The target is an exopolyphosphatase from Enterobacteriaceae.

Target sequence: MPIHDKSPRPQEFAAVDLGSNSFHMVIARVVDGAMQIIGRLKQRVHLADGLGPDNMLSEEAMTRGLNCLSLFAERLQGFSPASVCIVGTHTLRQALNATDFLKRAEKVIPYPIEIISGNEEARLIFMGVEHTQPEKRSQTGY

Starting binder sequence: MDDDDDDDPRDILIIVALFFLILLRPFRRRIKESDDDEGEEEEEMEEMAEQMAEMAKQAFEALMRE

Predicted starting complex, target first:
Amino acid sequence: MPIHDKSPRPQEFAAVDLGSNSFHMVIARVVDGAMQIIGRLKQRVHLADGLGPDNMLSEEAMTRGLNCLSLFAERLQGFSPASVCIVGTHTLRQALNATDFLKRAEKVIPYPIEIISGNEEARLIFMGVEHTQPEKRSQTGY
Amino acid sequence: MDDDDDDDPRDILIIVALFFLILLRPFRRRIKESDDDEGEEEEEMEEMAEQMAEMAKQAFEALMRE
């Protein structure tokens, strides 16, 4: 019988990158100003391999993606929508039938998916670099 | 053309940035509403940036270990 049930329930957050090759979900919580990674799921969906010459995702590729999203949804049960952020990048941006994929995904995972622009993707990458390297926090010479 | 697709730091950097956006929502509302340069808000922004940078570093390090 656990005896540490008096612990506060820190809010859990999930970030999901629906990439061209892999779908990657990371779950974290913040405790005393520190971020703790508490879960990670990554699957090689190979979404881009299913993008045909007409820029249409094949049914097989959609199924791989939706199956992966179903696994993510199981892990995200109970998460508030404000705590979940899901983005789609290169392949979903190129796919002319991405809207069809997103409509099917709504039935599998109850969180919105945003297909971000190339500019926004670059901005997110830059933001990540800036906050993971100490010299980028402030001016040089410190 | 290569498909070195496994531990691409771009994926991890995007994940870290998404956590920043989730965690910054309350602070971004406050910063967006204020246009004054009174120094007091600048100091709050510096404290938030330091706290977020440390959390981003911790998250990046944890993700890169796997």
């Amino acid at each position: 019988m656990p005896i540490h049930d008096k612990s506060p329930r820190p809010q859990e957050f999930a970030a999901v990158d629906l990439g061209s090759n892999s779908f990657h979900m990371v779950i974290a919580r913040v405790v005393d100003g520190a971020m703790q990674i508490i879960g990670r799921l990554k699957q090689r969906v190979h979404l881009a391999d299913g993008l045909g010459p007409d820029n249409m995702l094949s049914e097989e590729a959609m199924t791989r993606g939706l199956n992966c999203l179903s696994l993510f949804a199981e892990r995200l049960q109970g998460f508030s929508p404000a705590s979940v952020c899901i983005v789609g990048t290169h392949t979903l941006r190129q796919a002319l039938n991405a809207t069809d994929f997103l409509k099917r995904a709504e039935k599998v995972i109850p969180y919105p998916i945003e297909i971000i622009s190339g500019n926004e993707e670059a901005r997110l990458i830059f933001m990540g670099v800036e906050h993971t390297q100490p010299e980028k926090r402030s001016q040089t010479g410190y | 053309m290569d498909d070195d697709d496994d531990d691409d730091p771009r994926d991890i950097l995007i994940i870290v940035a998404l956590f920043f956006l989730i965690l910054l929502r309350p602070f971004r509302r406050r910063i967006k509403e204020s246009d004054d340069d009174e120094g007091e808000e600048e100091e709050e922004m510096e404290e938030m940036a330091e706290q977020m940078a440390e959390m981003a570093k911790q998250a990046f390090e944890a993700l890169m270990r796997e």

Every structure and outcome here comes from computational prediction of the complex, with nothing measured in the lab.

What happens when the binder's Ala53 goes to Ser and Ala56 to Met? Computed binding goes up, and this variant becomes the incumbent, the design on which further swaps are made. Both alanines, in the binder's second helix, only graze the target near its His131. Ser53 now hydrogen bonds to that histidine, while the longer Met56 reaches the target's Met35. Either could explain the gain.

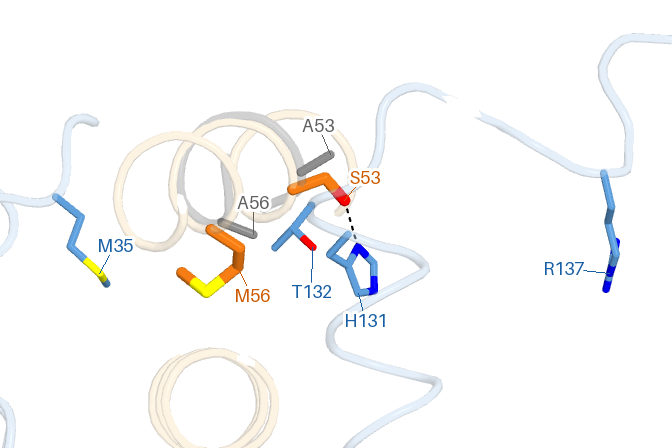
Ala56 to Met and Ala53 to Ser near target Met35, His131 and Thr132, with old side chains gray, new ones orange and target residues blue. Throughout, dashed lines are the polar contacts of just the one model drawn; only those that persist from model to model count as bonds in the text.

How about Ala17 to Gly, Phe20 to Tyr, Ile22 to Met and Ala62 to Gln? The result is a better predicted binder, and all four are kept. In the first helix, Gly17 largely gives up alanine's packing on target Leu124 and Met127, and Tyr20 retains the contacts with Met127 and His131. Met22 stays on the target's Phe13 and Cys85, trading Ser83 for Ala15 and Val84. In the second helix, Gln62 hydrogen bonds to the backbone of target Met35 and Ile37, which an alanine side chain cannot do. That is a plausible source of the gain, though no swap is tested alone.

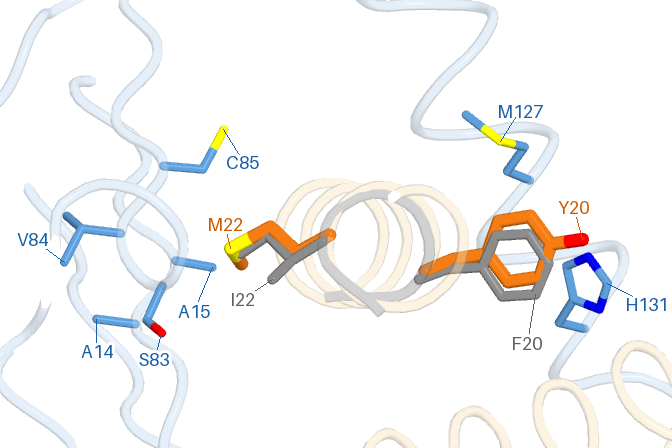
Ile22 to Met and Phe20 to Tyr, with target Ala15, Val84, Cys85, Met127 and His131.

What does Pro26 to His do by itself? It is predicted to boost binding, and it joins the incumbent. The proline, in the first helix, has no lasting contact with the target, whereas the histidine ring rests against target Phe13. The added packing probably helps, and removing a proline may also ease the helix.

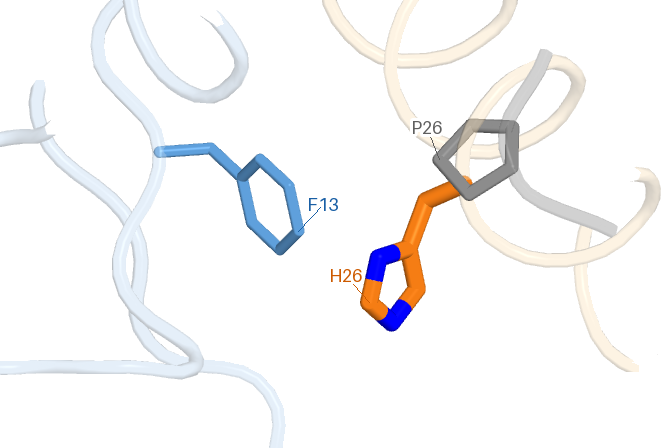
Pro26 to His beside target Phe13.

Where do Leu18 to Met, Phe27 to Tyr and Glu66 to Gln lead? The variant is superior by the score and takes over as incumbent. Met18, in the first helix, keeps leucine's contacts with target Ala15, Val87 and Leu124 and adds Val16 and Cys85. Tyr27 only brushes target Val30, and position 66, at the binder's tip, remains marginal. A few nearby contacts disappear, including the hydrogen bond from binder Asp11 to target His24. The flexible methionine may fit the target's hydrophobic strands better, but its share of the gain is uncertain.

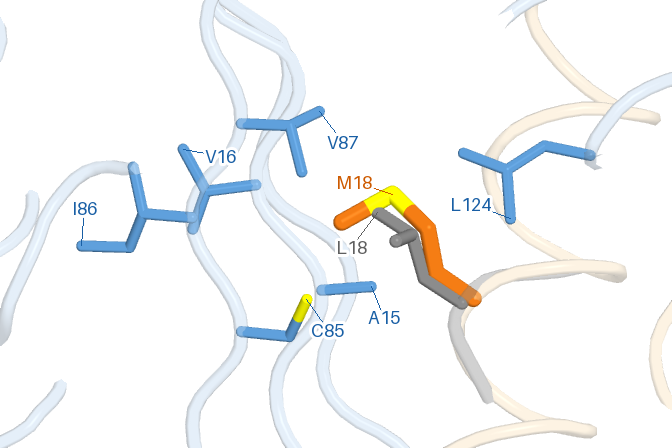
Leu18 to Met among target Ala15, Val16, Cys85, Val87 and Leu124.

What comes of Ile14 to Tyr, Met22 to Phe, Met55 to Ile and Leu63 to Glu? Computed binding goes down sharply, so the incumbent stays. In it, Ile14 lies against target Glu121 and Ile125, Met22 against Phe13 and Cys85, Met55 against Val30 and Met35, and Leu63 against Val26, Ile37 and Arg40. The variant cannot be placed reliably on the target, leaving no new contacts to inspect. Crowding by the rings or a charge at position 63 could be responsible.

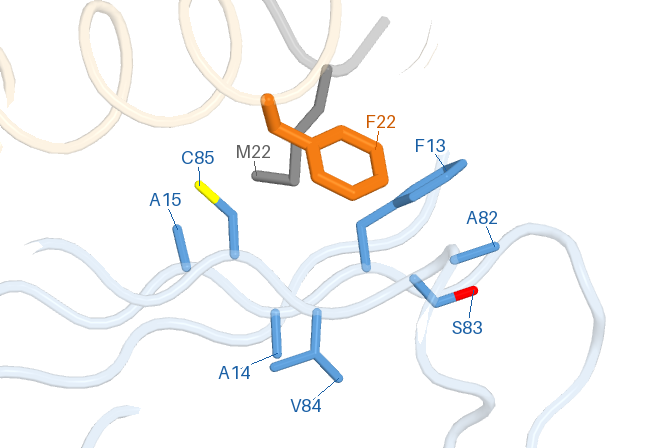
Met22 to Phe, with target Phe13, Ala15, Val84 and Cys85.

Does anything change with Asp11 to Ile and Leu13 to Tyr? The variant ranks about the same and is not adopted. Both sites are in the first helix. Ile11 removes a negative charge close to the target's Asp17 and leans on His24, which looks helpful but brings no evident reward. Tyr13 covers the same helical patch as leucine: target Ile125, Gly128 and Val129.

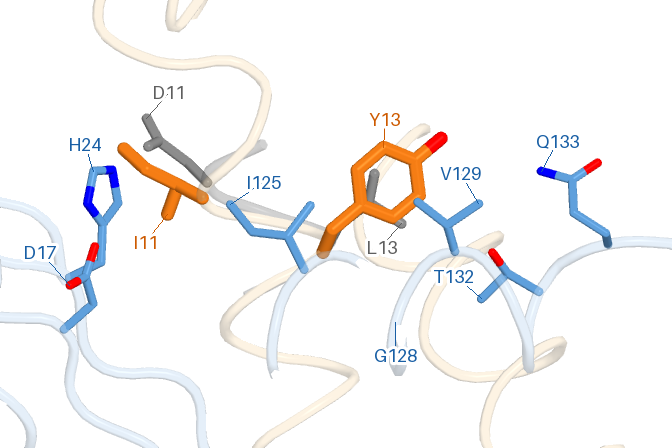
Leu13 to Tyr and Asp11 to Ile, with target Asp17, His24, Ile125, Gly128 and Val129.

What about Ile12 to Met with Leu13 to Asp? This is a poorer predicted binder, and it is dropped. Where Ile12 only skims target Arg40, Met12 packs against His24, Val26 and Arg40. Asp13, however, loses Gly128 and sets a carboxylate against the target's nonpolar Ile125 and Val129. That mismatch is the likelier cause, although the swaps are not separated.

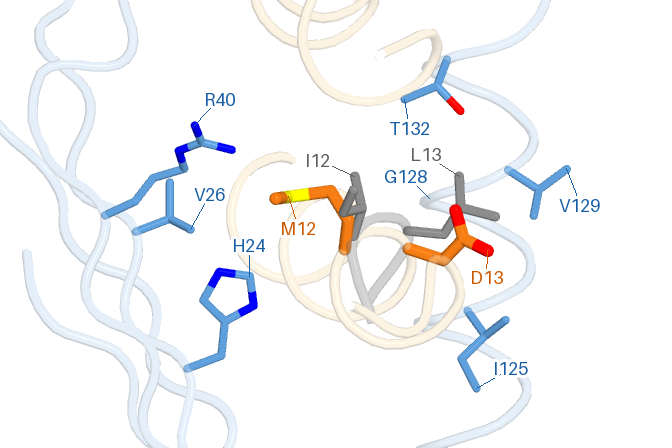
Leu13 to Asp and Ile12 to Met, with target His24, Val26, Arg40, Ile125 and Val129.

How does Leu13 to Tyr fare alongside Ala59 to Val? Predicted binding holds level, and the incumbent remains. Tyr13 again reproduces leucine's contacts. In the second helix, Val59 keeps alanine's contact with target Met35 and also reaches Ile37, so there seems to be room for a slightly larger side chain without any clear benefit.

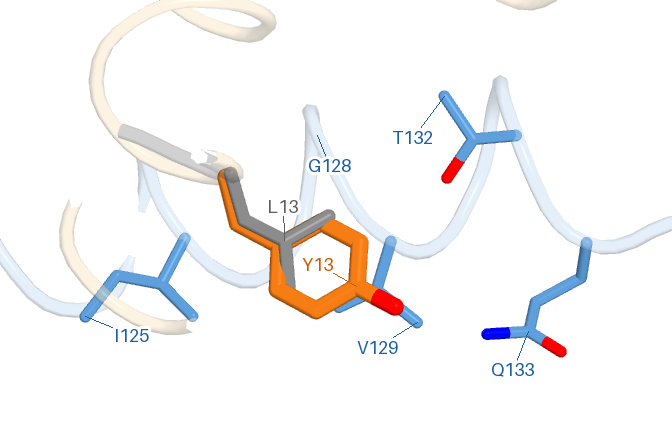
Leu13 to Tyr against target Ile125, Gly128 and Val129.

What follows from Arg10 to Lys, Ile14 to Phe, Leu21 to Phe and Tyr27 to Phe? The variant is about even by the score, and none of these first-helix swaps is kept. Lys10 still meets target Ile125, Phe21 still meets Leu124 and Met127, and position 27 stays peripheral. Phe14 spreads well beyond isoleucine's footprint, reaching target Asp17, Val87, Thr89, Ile116 and Leu124. Meanwhile binder Met18 loses target Val16 and Leu124, and binder Leu13 loses Ile125, so the ring may gain its contacts at its neighbors' expense.

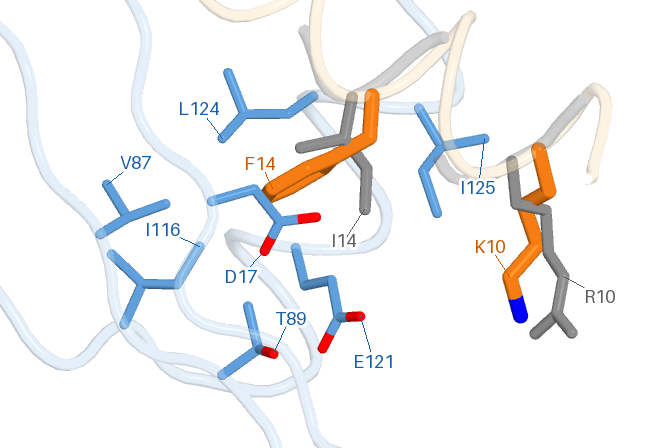
Ile14 to Phe and Arg10 to Lys, with target Asp17, Val87, Glu121, Leu124 and Ile125.

What is the effect of Asp11 to Ile alone? Computed binding is essentially unchanged, and Asp11 stays. As before, isoleucine replaces the close approach to target Asp17 with packing on His24. The apparent charge repulsion may cost little, or its relief may be offset in a way the contacts do not show.

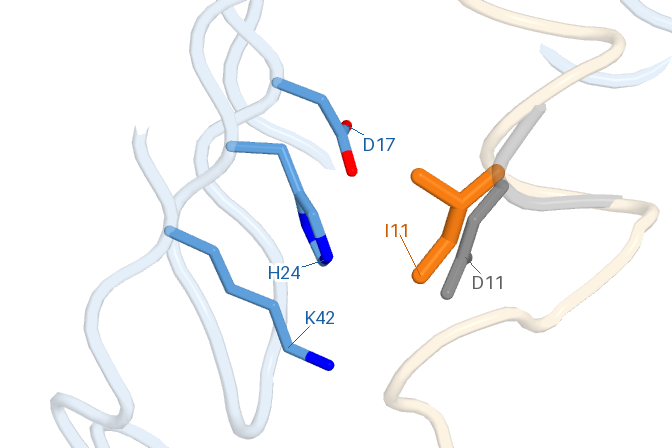
Asp11 to Ile near target Asp17, His24 and Lys42.

And Ile14 to Val? It ranks level with the incumbent, which is retained. The shorter side chain lets go of target Glu121 but still touches Ile125. With the phenylalanine variant also neutral, this position appears to accept hydrophobic side chains of quite different sizes.

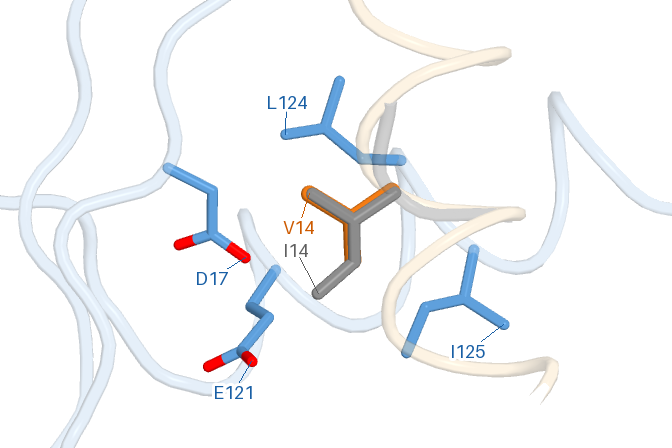
Ile14 to Val beside target Glu121 and Ile125.

What do Asp5 to Ser, Asp7 to Glu and Met55 to Leu bring? They make a comparable predicted binder and are left behind. In the binder's opening loop, position 5 has no stable partner either way, while the longer Glu7 forms salt bridges with target Arg40 and Lys42. Such pairs may be worth little on an exposed loop. Leu55 loses target Gly33 but preserves methionine's hydrophobic packing on Val30, Ala34 and Met35.

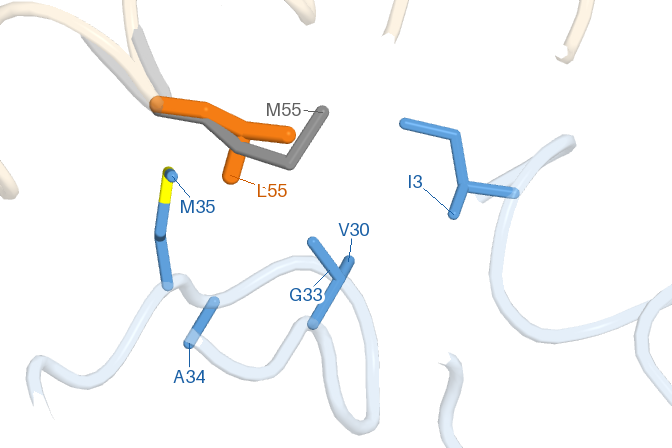
Met55 to Leu, with target Val30, Gly33, Ala34 and Met35.

How do Asp5 to Glu, Val16 to Ser and Leu21 to Lys play out? They are predicted to diminish binding and are discarded. Glu5 picks up target Asn21, and Ser16 touches Thr132 where valine sat on Gly128. Lys21 keeps leucine's contacts with target Leu124 and Met127 and adds a salt bridge to Glu120. Elsewhere, binder Met56 comes away from target Met35 and His131. Making the first helix's hydrophobic face more polar may cost more than the salt bridge returns.

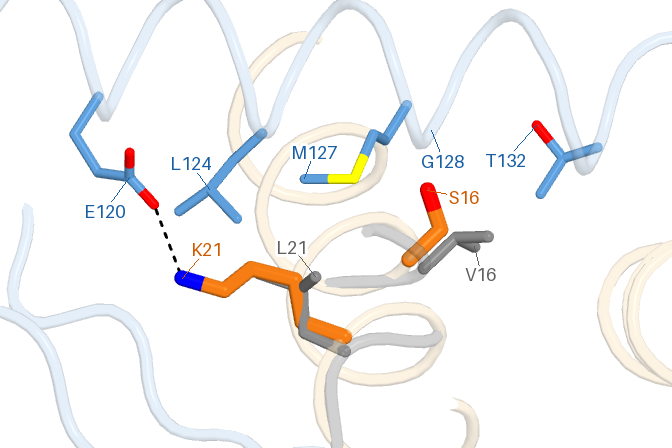
Leu21 to Lys and Val16 to Ser, with target Glu120, Leu124, Met127, Gly128 and Thr132.

What if Asp7 goes to Glu, Leu13 to Tyr and Gln51 to Glu? Computed binding hardly moves, and the incumbent carries on. Tyr13 occupies its familiar patch, and Glu51, in the second helix, settles against target Gly33, which glutamine only grazed. Glu7 finds no regular partner this time, suggesting that its earlier salt bridges are not dependable.

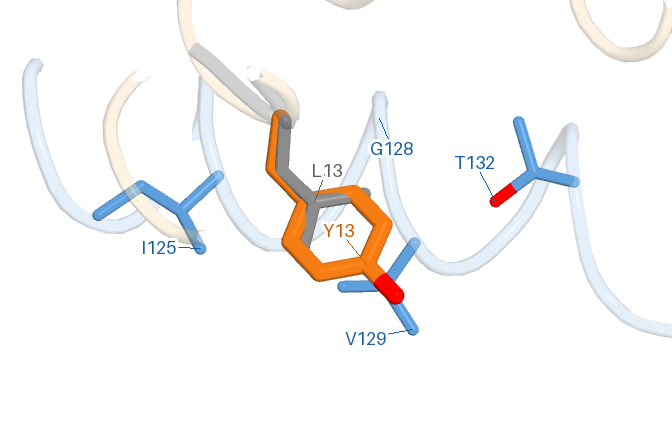
Leu13 to Tyr, with target Ile125, Gly128, Val129 and Thr132.

What does Met56 to Asp do? The variant is far inferior by the score and is rejected. In the incumbent, Met56 packs between target Met35 and His131; with aspartate, the prediction yields no trustworthy binding arrangement. This swap comes alone, so the loss belongs to it. Since the starting design docks with alanine here, the likely problem is burying a charge, beyond simply losing methionine's reach.

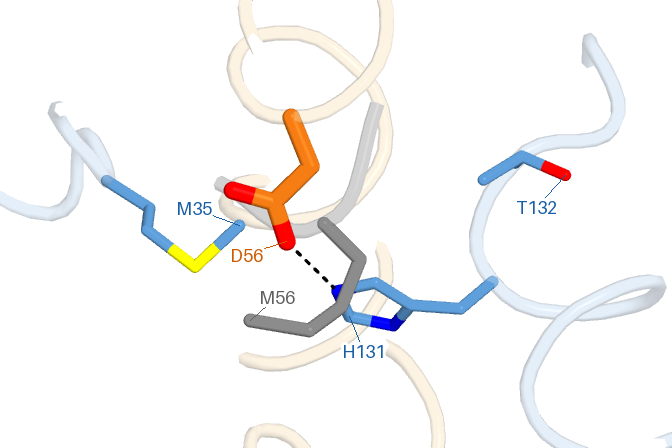
Met56 to Asp near target Met35, His131 and Thr132.

What is the result of Met22 to His, Leu23 to Val and Leu63 to Phe? The variant ranks much worse, and the incumbent stands. His22 keeps target Phe13, touches Ser83 and hydrogen bonds to the backbone of Ala82, but abandons Ala15, Val84 and Cys85. The smaller Val23 holds Phe13 and loses Met35. Phe63 loses target Val26 and leucine's backbone hydrogen bond to Arg40. Each swap gives up hydrophobic packing on the target's strands, which probably explains the drop, though none can be singled out.

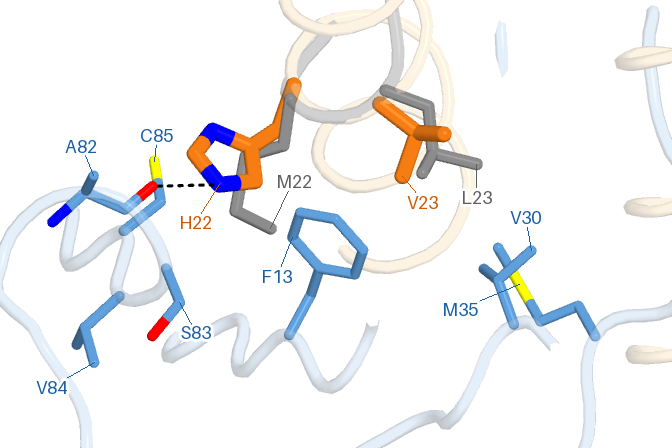
Met22 to His and Leu23 to Val, with target Phe13, Met35, Ala82, Ser83 and Cys85.

The best design overall is the fourth variant, which ranks far better than the start and has a confidently predicted interface. It carries Gly17, Met18, Tyr20, Met22, His26, Tyr27, Ser53, Met56, Gln62 and Gln66.

Final binder sequence: MDDDDDDDPRDILIIVGMFYLMLLRHYRRRIKESDDDEGEEEEEMEEMAEQMSEMMKQAFEQLMRQ

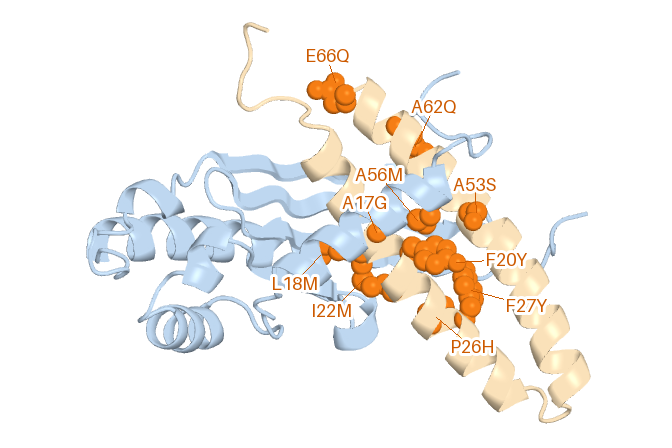
The whole final complex, with the target pale blue, the binder pale orange and side chains that differ from the start as orange spheres.

The predictions favor a largely hydrophobic first helix lying between the target's strands and its helix around Leu124 to Thr132. On the strand side, binder Ile15, Met18, Phe19, Met22 and Leu23 cover the surface around target Phe13, Ala15, Val26 and Cys85, with flexible methionines at 18 and 22 and a histidine ring at 26. On the helix side, they favor leucine or tyrosine at binder position 13, a nonpolar residue at 14, 16 and 21, and an aromatic ring at 20.

In the second helix, they favor Met56 between target Met35 and His131, methionine or leucine at 55, and leucine at 63. Polar side chains fit where they have a definite partner, as with Ser53 at target His131 and Gln62 along the backbone of Met35 and Ile37.

Above all, the predictions argue against aspartate at binder position 56. Less directly, because those swaps come in groups, they discourage charges at 13, 21 and 63, serine at 16, a shorter residue at 23, and rings at 22 or 63. Extra salt bridges from the opening loop and removal of the charge at 11 bring no predicted gain.